How does a protein get a grip on a patch that is part greasy and part charged? Our site offers a helix bearing a tryptophan, a methionine and several acidic side chains, followed by a polar loop where a lysine sits beside an aspartate. A binder has to cover the nonpolar surface while paying for any water it strips from those charges.

The target is a DUF4189 domain-containing protein from Notoacmeibacter sp., possibly just one domain of it, and the binder is a nanobody. Every structure and outcome here comes from computation, and none has been measured.

Here is the target: MKTGLLKSAFVCCMLATGLAGITPAFAQDYYGAIAYSPERGAWGWAKDYQSQDEAEDRAMEECEQRSDGTECRVATWFRNGCGSLASGPNGWGADWGNSDWEAATKAMERCSEHSKDCKVKEKICVQQ

And here is the starting nanobody: QVQLVESGGGLVQAGGSLRLSCTASGYISNTIVNAWYRQAPGKERELVAAILSADFTYYADSVKGRFTISRDNTKNTVSLQMDSLKPEDTAVYYCNAQATSSPDFIIRRFWGQGTQVTVSS

Modelled complex:
């Protein structure tokens, strides 16, 4: 659906625009991310961004501030859902899902493939 | 090798309570998730409650506030306290565990045989 008016030709077909109350922003996507520094045990997150890149950049920035610049990496990103981070003494895991439970369970599974005593450290859901 | 054994099922009147228990009959090195599922006649098995840690549990909407899952890692036991029972809670209840075996860290799933819970009007 186009916003606004065509300069000359669209007038005969514009019955659809006034009812939009709504622009083509129906089903707006929201992005989040979690970044993690295994060396420092520090992490950062972002949610409710309009793009994956913005969410990842913000999560990385947060992680770098908390890790005193020790190497961070994007652990997971998610669209219209939830993400989670789990860690233990010998490893970590991150994943995402449609609920905080699903994301956390999968993060725990990823962590448990590498470590005992994994615990959920973070769970973040975007708006929808 | 490993089997989960449920107990505590039975017949109870509506408004009553039951406590289900689930104990491993073999060695499980690391438990990730314990869960209770149920299956009523003619219906698909559904997740009722699950536990990742004492502070992180899941409940189906139909049982929130009435059921409580807990886990005792020292006894390798998972419990489901079921209060304010309704006829619609009638089902076979199954214990489930996700766990790794040290040292290979392969995640495995274990199921119990099920225990009948019947709630009369």
């Amino acid at each position: 659906m186009k916003t606004g008016l065509l300069k000359s030709a669209f007038v005969c077909c514009m019955l659809a625009t006034g009812l939009a109350g709504i622009t083509p922003a129906f089903a707006q996507d929201y992005y989040g991310a979690i970044a993690y520094s295994p060396e420092r045990g520090a992490w950062g997150w972002a949610k409710d961004y309009q793009s994956q890149d913005e969410a990842e950049d913000r999560a990385m920035e947060e992680c770098e501030q908390r890790s005193d610049g020790t190497e961070c990496r994007v652990a997971t990103w998610f669209r219209n859902g939830c993400g989670s981070l789990a860690s233990g003494p010998n490893g970590w895991g991150a994943d995402w899902g449609n609920s905080d439970w699903e994301a956390a369970t999968k993060a725990m599974e990823r962590c448990s493939e590498h470590s005992k005593d994994c615990k959920v450290k973070e769970k973040i859901c975007v708006q929808q | 090798q490993v089997q989960l054994v449920e107990s505590g099922g039975g017949l109870v009147q509506a408004g009553g309570s039951l406590r289900l228990s689930c104990t491993a009959s073999g060695y499980i090195s690391n438990t990730i998730v314990n869960a209770w599922y149920r299956q009523a006649p003619g219906k698909e098995r559904e997740l009722v409650a699950a536990i990742l840690s004492a502070d992180f549990t899941y409940y189906a909407d139909s049982v929130k506030g009435r059921f409580t899952i807990s886990r005792d890692n020292t006894k390798n036991t998972v419990s489901l306290q079921m209060d304010s029972l309704k006829p619609e809670d009638t089902a076979v209840y199954y214990c489930n565990a996700q766990a790794t075996s040290s040292p290979d860290f392969i995640i495995r799933r274990f199921w119990g045989q099920g225990t009948q819970v019947t709630v009369s009007s």

We number residues sequentially along each chain, without an antibody numbering scheme. At the outset, the binder's CDR2 gathers around the target's W101, while CDR1 and CDR3 meet the far end of that helix and the loop beyond. Each mutant is built on the best design so far and compared with it.

We begin with F105Q, in the binder's CDR3, which is expected to hurt. The phenylalanine lies across the target's E113, H114, S115 and K116, where helix turns into loop, and glutamine only grazes that region. Although these target residues are polar, they seem to be better served by a broad ring. We keep F105.

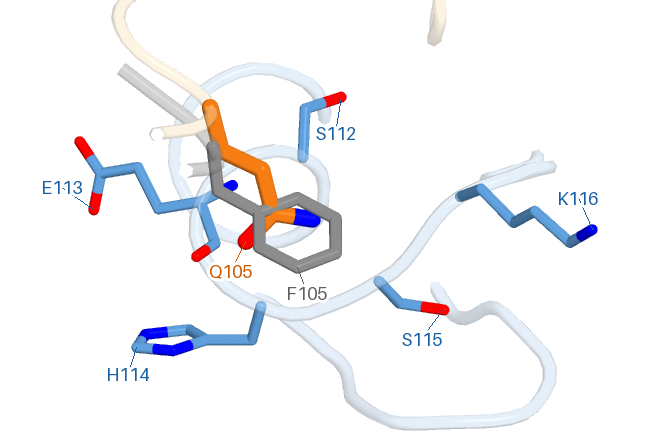
F105Q beside target residues S112 to K116, with the old side chain in gray, the new one in orange and the target's residues in blue. Each close-up shows one of several predicted models, with close polar atoms joined by dashes; the text follows the consensus of the predictions, so the two can differ.

Y58H, in CDR2, is predicted to stabilize the complex. Both tyrosine and histidine rest against the target's W101, and elsewhere the binder's I32 picks up the target's E109. The smaller ring may sit more comfortably beside the indole, though the contacts do not show why. This becomes the best design so far.

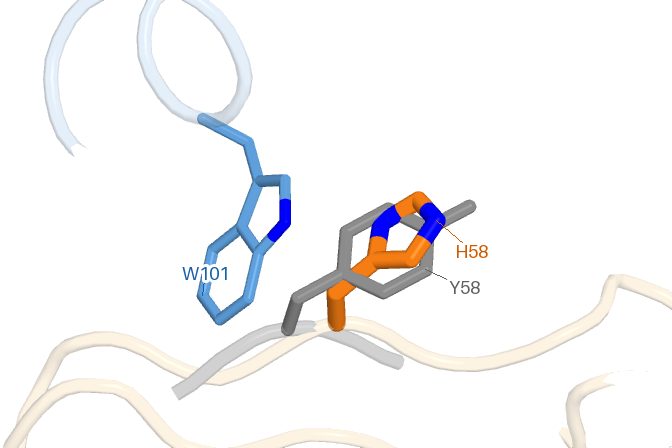
Y58H with the target's W101.

Next comes T100W, in CDR3, and it is expected to hurt badly. Threonine sits against the target's S112, but with tryptophan the nanobody can no longer be placed reliably on the target. The likely reading is that there is no room for so large a side chain, and T100 stays.

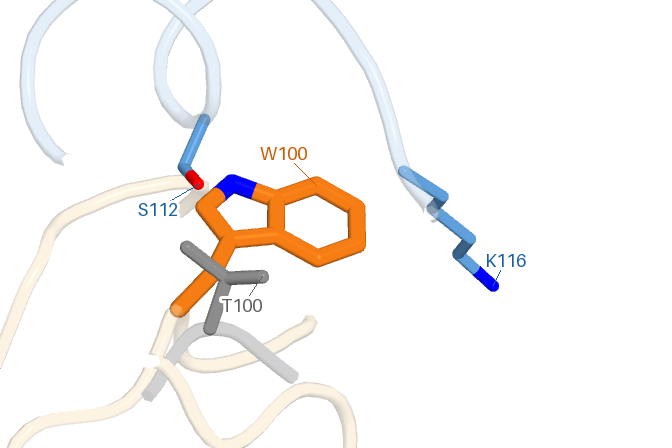
T100W with the target's S112 and K116.

Together, S29D in CDR1 and T57W in CDR2 are predicted to destabilize the complex. Serine only brushes the target's K116 and D117, whereas aspartate forms a salt bridge with K116. The tryptophan gives up threonine's faint touch on the target's W101 and finds no lasting partner. We cannot assign the blame, but a new salt bridge clearly does not guarantee a better prediction. We drop both.

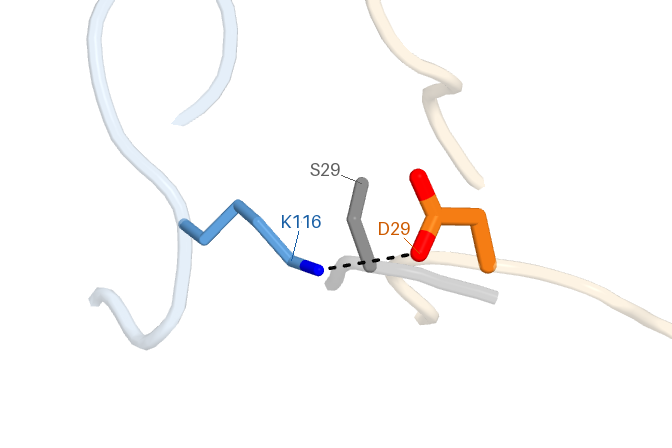
S29D with the target's K116.

With I107D, in CDR3, we get a mutant that is expected to hurt severely. Isoleucine leans on the target's E109, and with aspartate no trustworthy bound arrangement emerges. Replacing a nonpolar contact with a negative charge beside a glutamate probably costs both packing and electrostatic energy. Isoleucine remains.

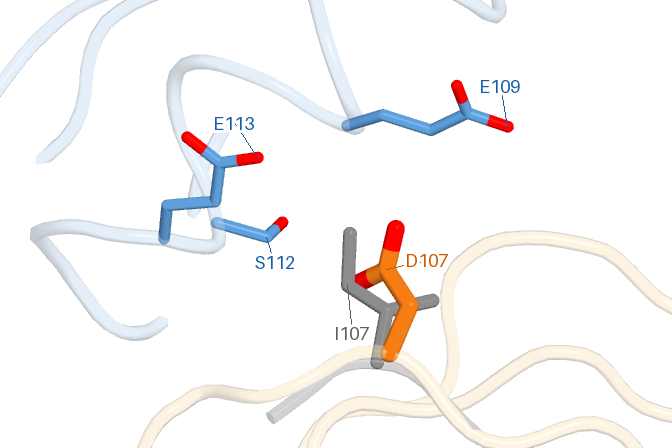
I107D with the target's E109, S112 and E113.

Now take S29Y, which is expected to help. Where serine hardly reaches the target's K116, tyrosine lies against it, plausibly because a lysine's long hydrocarbon stem suits an aromatic face. The binder's N30 also gains a hydrogen bond to the backbone of the target's D117. Binder residues I32 and L52 engage the target's M108, while I32 lets go of E109 and the binder's V33 leaves W101. We carry Y29 forward alongside H58.

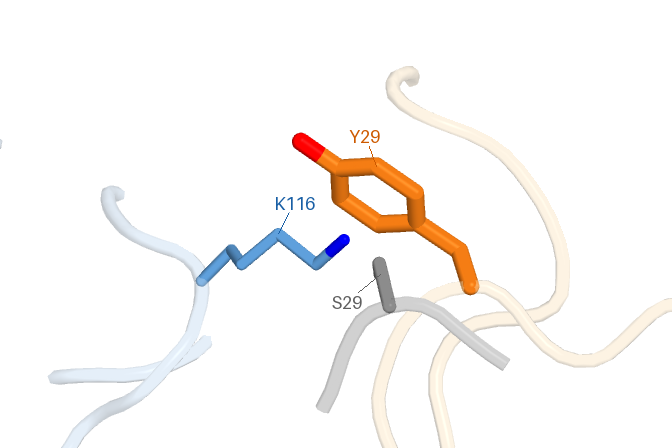
S29Y with the target's K116.

F105D is predicted to destabilize the complex greatly. The ring's contacts with the target's E113, H114 and S115 vanish, aspartate holds on to nothing, and the binder's N30 loses its bond to the D117 backbone. As with glutamine, the missing ring is a likely cause, and repulsion from E113 may add to it. We discard this mutant.

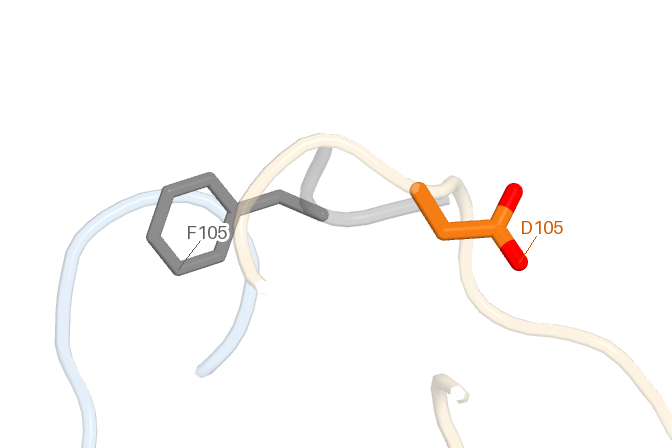
F105D, with the old binder laid onto the new pose and no target residue close enough to draw.

Combining I32V in CDR1 with F105G is expected to hurt a great deal. Valine keeps isoleucine's contact with the target's M108 but trades S112 for E109, and glycine retains just a trace of contact with E113. The binder's N30 shifts its backbone partner from D117 to S115. Losing the ring fits what we have seen at 105, but this pair cannot separate the two effects. Neither is kept.

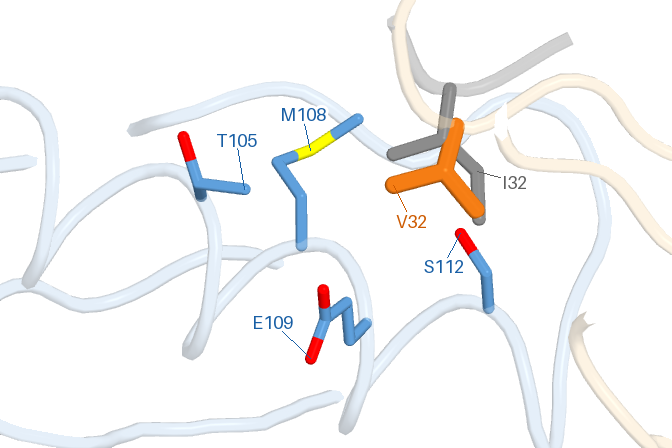
I32V with the target's T105, M108, E109 and S112.

For F56I, in CDR2, the prediction is essentially unchanged. Phenylalanine touches the target's D100, W101, A104 and K123, while isoleucine touches W101 and V120, and the binder's V33 returns to W101. This position apparently can do without an aromatic ring. With nothing gained, F56 stays in the best design so far.

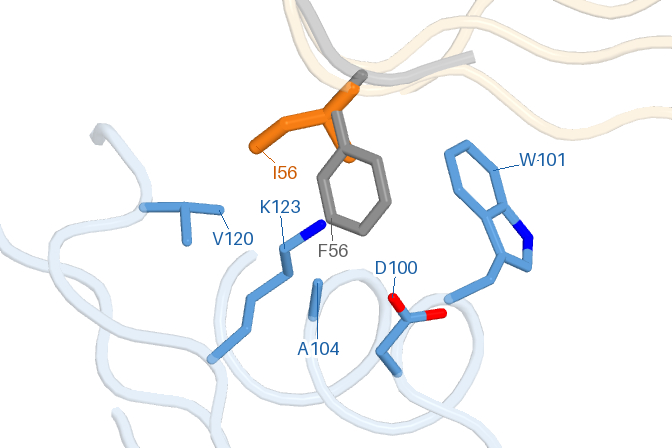
F56I with the target's D100, W101, A104, V120 and K123.

The pair N30G in CDR1 and I51V in CDR2 is expected to hurt. Asparagine rests on the target's K116 and hydrogen-bonds to the D117 backbone, and glycine does neither. Position 51 is only marginally in touch with the target's W101, before and after. That makes N30G the likelier culprit, although it is not tested alone. We set both aside.

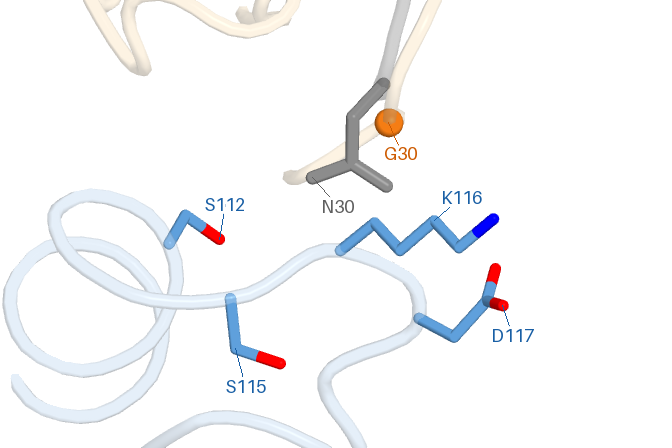
N30G with the target's S112, S115, K116 and D117.

F56L in CDR2, made together with Q98K in CDR3, is predicted to stabilize the complex. Leucine keeps the ring's contacts with the target's D100, W101 and K123, giving up A104. Lysine turns glutamine's hydrogen bond with the target's E109 into a salt bridge, a natural match for this acidic stretch of helix.

CDR1 gains hydrogen bonds too: Y27 to the target's K116, N30 to S112, and Y29 to D117, backbone to backbone. Meanwhile, the binder's I32 and L52 release M108. The salt bridge is an appealing explanation, but the credit belongs to the pair, and both join the best design so far.

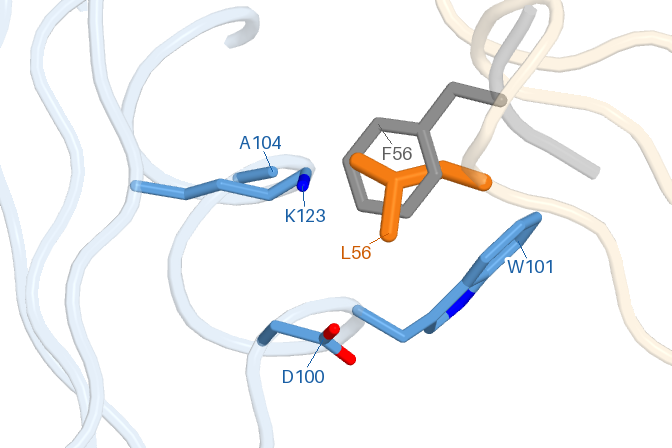
F56L with the target's D100, W101, A104 and K123.

On this background, F105G alone is predicted to destabilize the complex sharply. Phenylalanine covers the target's E113, S115 and K116, while glycine merely skims S112 and E113. The new hydrogen bonds from the binder's Y27 and Y29 disappear, as does its T100 contact with S112. So removing this ring is damaging by itself, perhaps because it also steadies neighboring contacts. We retain it.

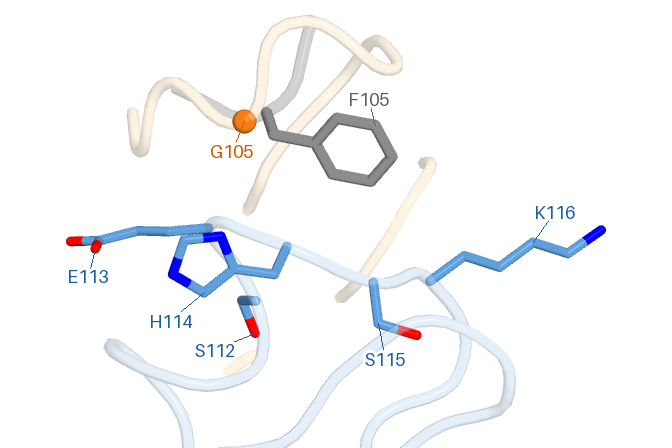
F105G with target residues S112 to K116.

N34M, in CDR1, is expected to make little difference. Neither asparagine nor methionine keeps in contact with the target, which probably explains the indifference, even though the binder's Y27 loses its bond to K116. We leave N34 in place.

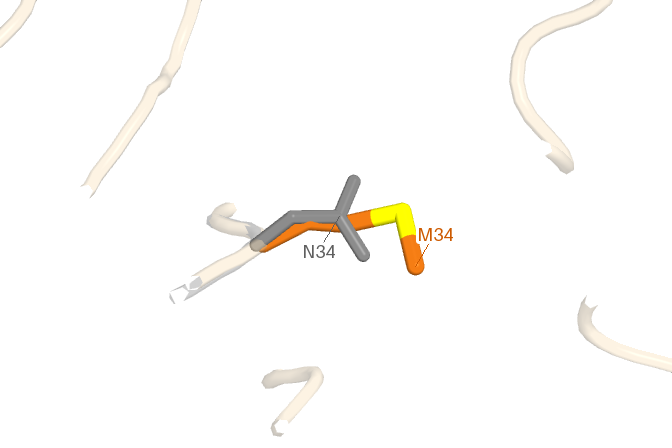
N34M, with no target residue near enough to draw.

V33Y, also in CDR1, comes out about neutral in the prediction. Valine touches the target's W101, tyrosine reaches T105 as well, and the binder's I32 regains M108. The bulk seems to fit, but the added contact brings no evident benefit, so valine stays.

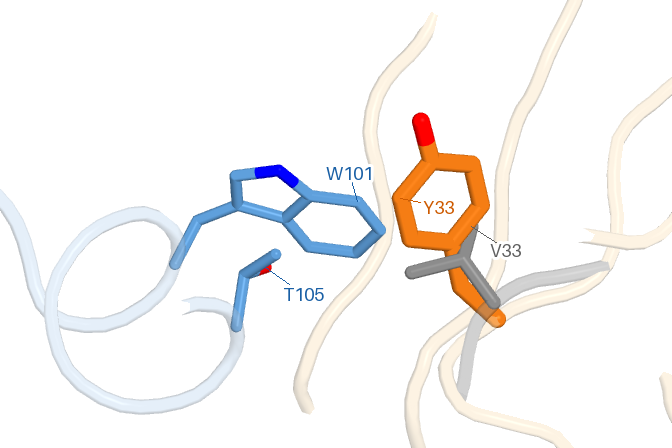
V33Y with the target's W101 and T105.

A50V, in CDR2, is expected to hurt. Both side chains meet the target's W101, and with valine that tryptophan also gains a contact from the binder's L47 and a hydrogen bond from H58. Across the interface, however, Y27 and Y29 lose their hydrogen bonds and N30 loses its packing against the target's S112. The extra bulk may nudge the nanobody and loosen CDR1. We keep alanine.

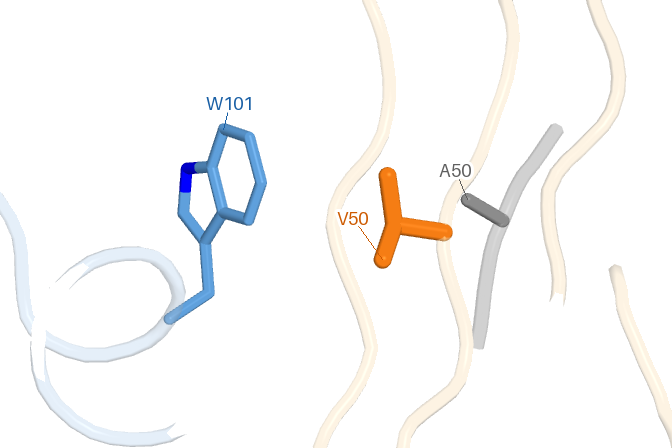
A50V with the target's W101.

The best design overall therefore carries S29Y, F56L, Y58H and Q98K. It is predicted to bind far better than the starting nanobody, and its interface is modelled with confidence.

Here is its sequence: QVQLVESGGGLVQAGGSLRLSCTASGYIYNTIVNAWYRQAPGKERELVAAILSADLTHYADSVKGRFTISRDNTKNTVSLQMDSLKPEDTAVYYCNAKATSSPDFIIRRFWGQGTQVTVSS

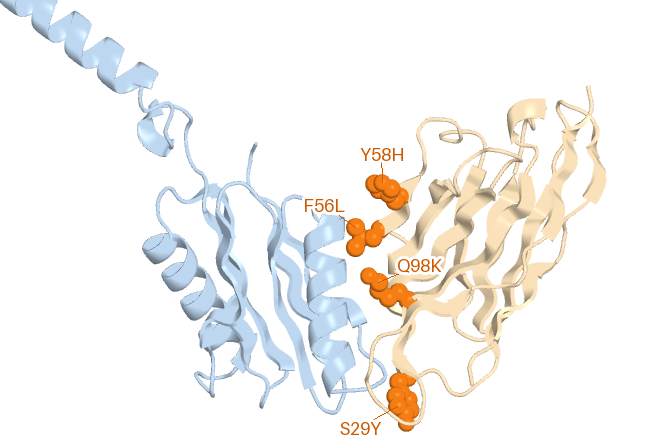
The whole final complex, with the target in pale blue, the binder in pale orange and the side chains that differ from the start as orange spheres.

So what does this target want? Around its W101, the predictions favor a close-fitting cradle made from the binder's V33, L52, a small A50, a nonpolar side chain at 56 and histidine at 58, with D55 pairing with the target's K123 nearby. At the target's E109, they favor nonpolar I32 and I107 beside a positive K98, whose benefit is seen only together with L56. Where the helix meets the loop, they favor rings at binder positions 105 and 29 against the target's K116, a compact T100 against S112, and N30 hydrogen-bonding to the loop backbone.

They disfavor trading F105 for a polar or tiny residue, placing an acid at 107, and adding bulk at 50 or 100. Above all, the predictions favor keeping nonpolar cover on this site, even where its side chains are charged.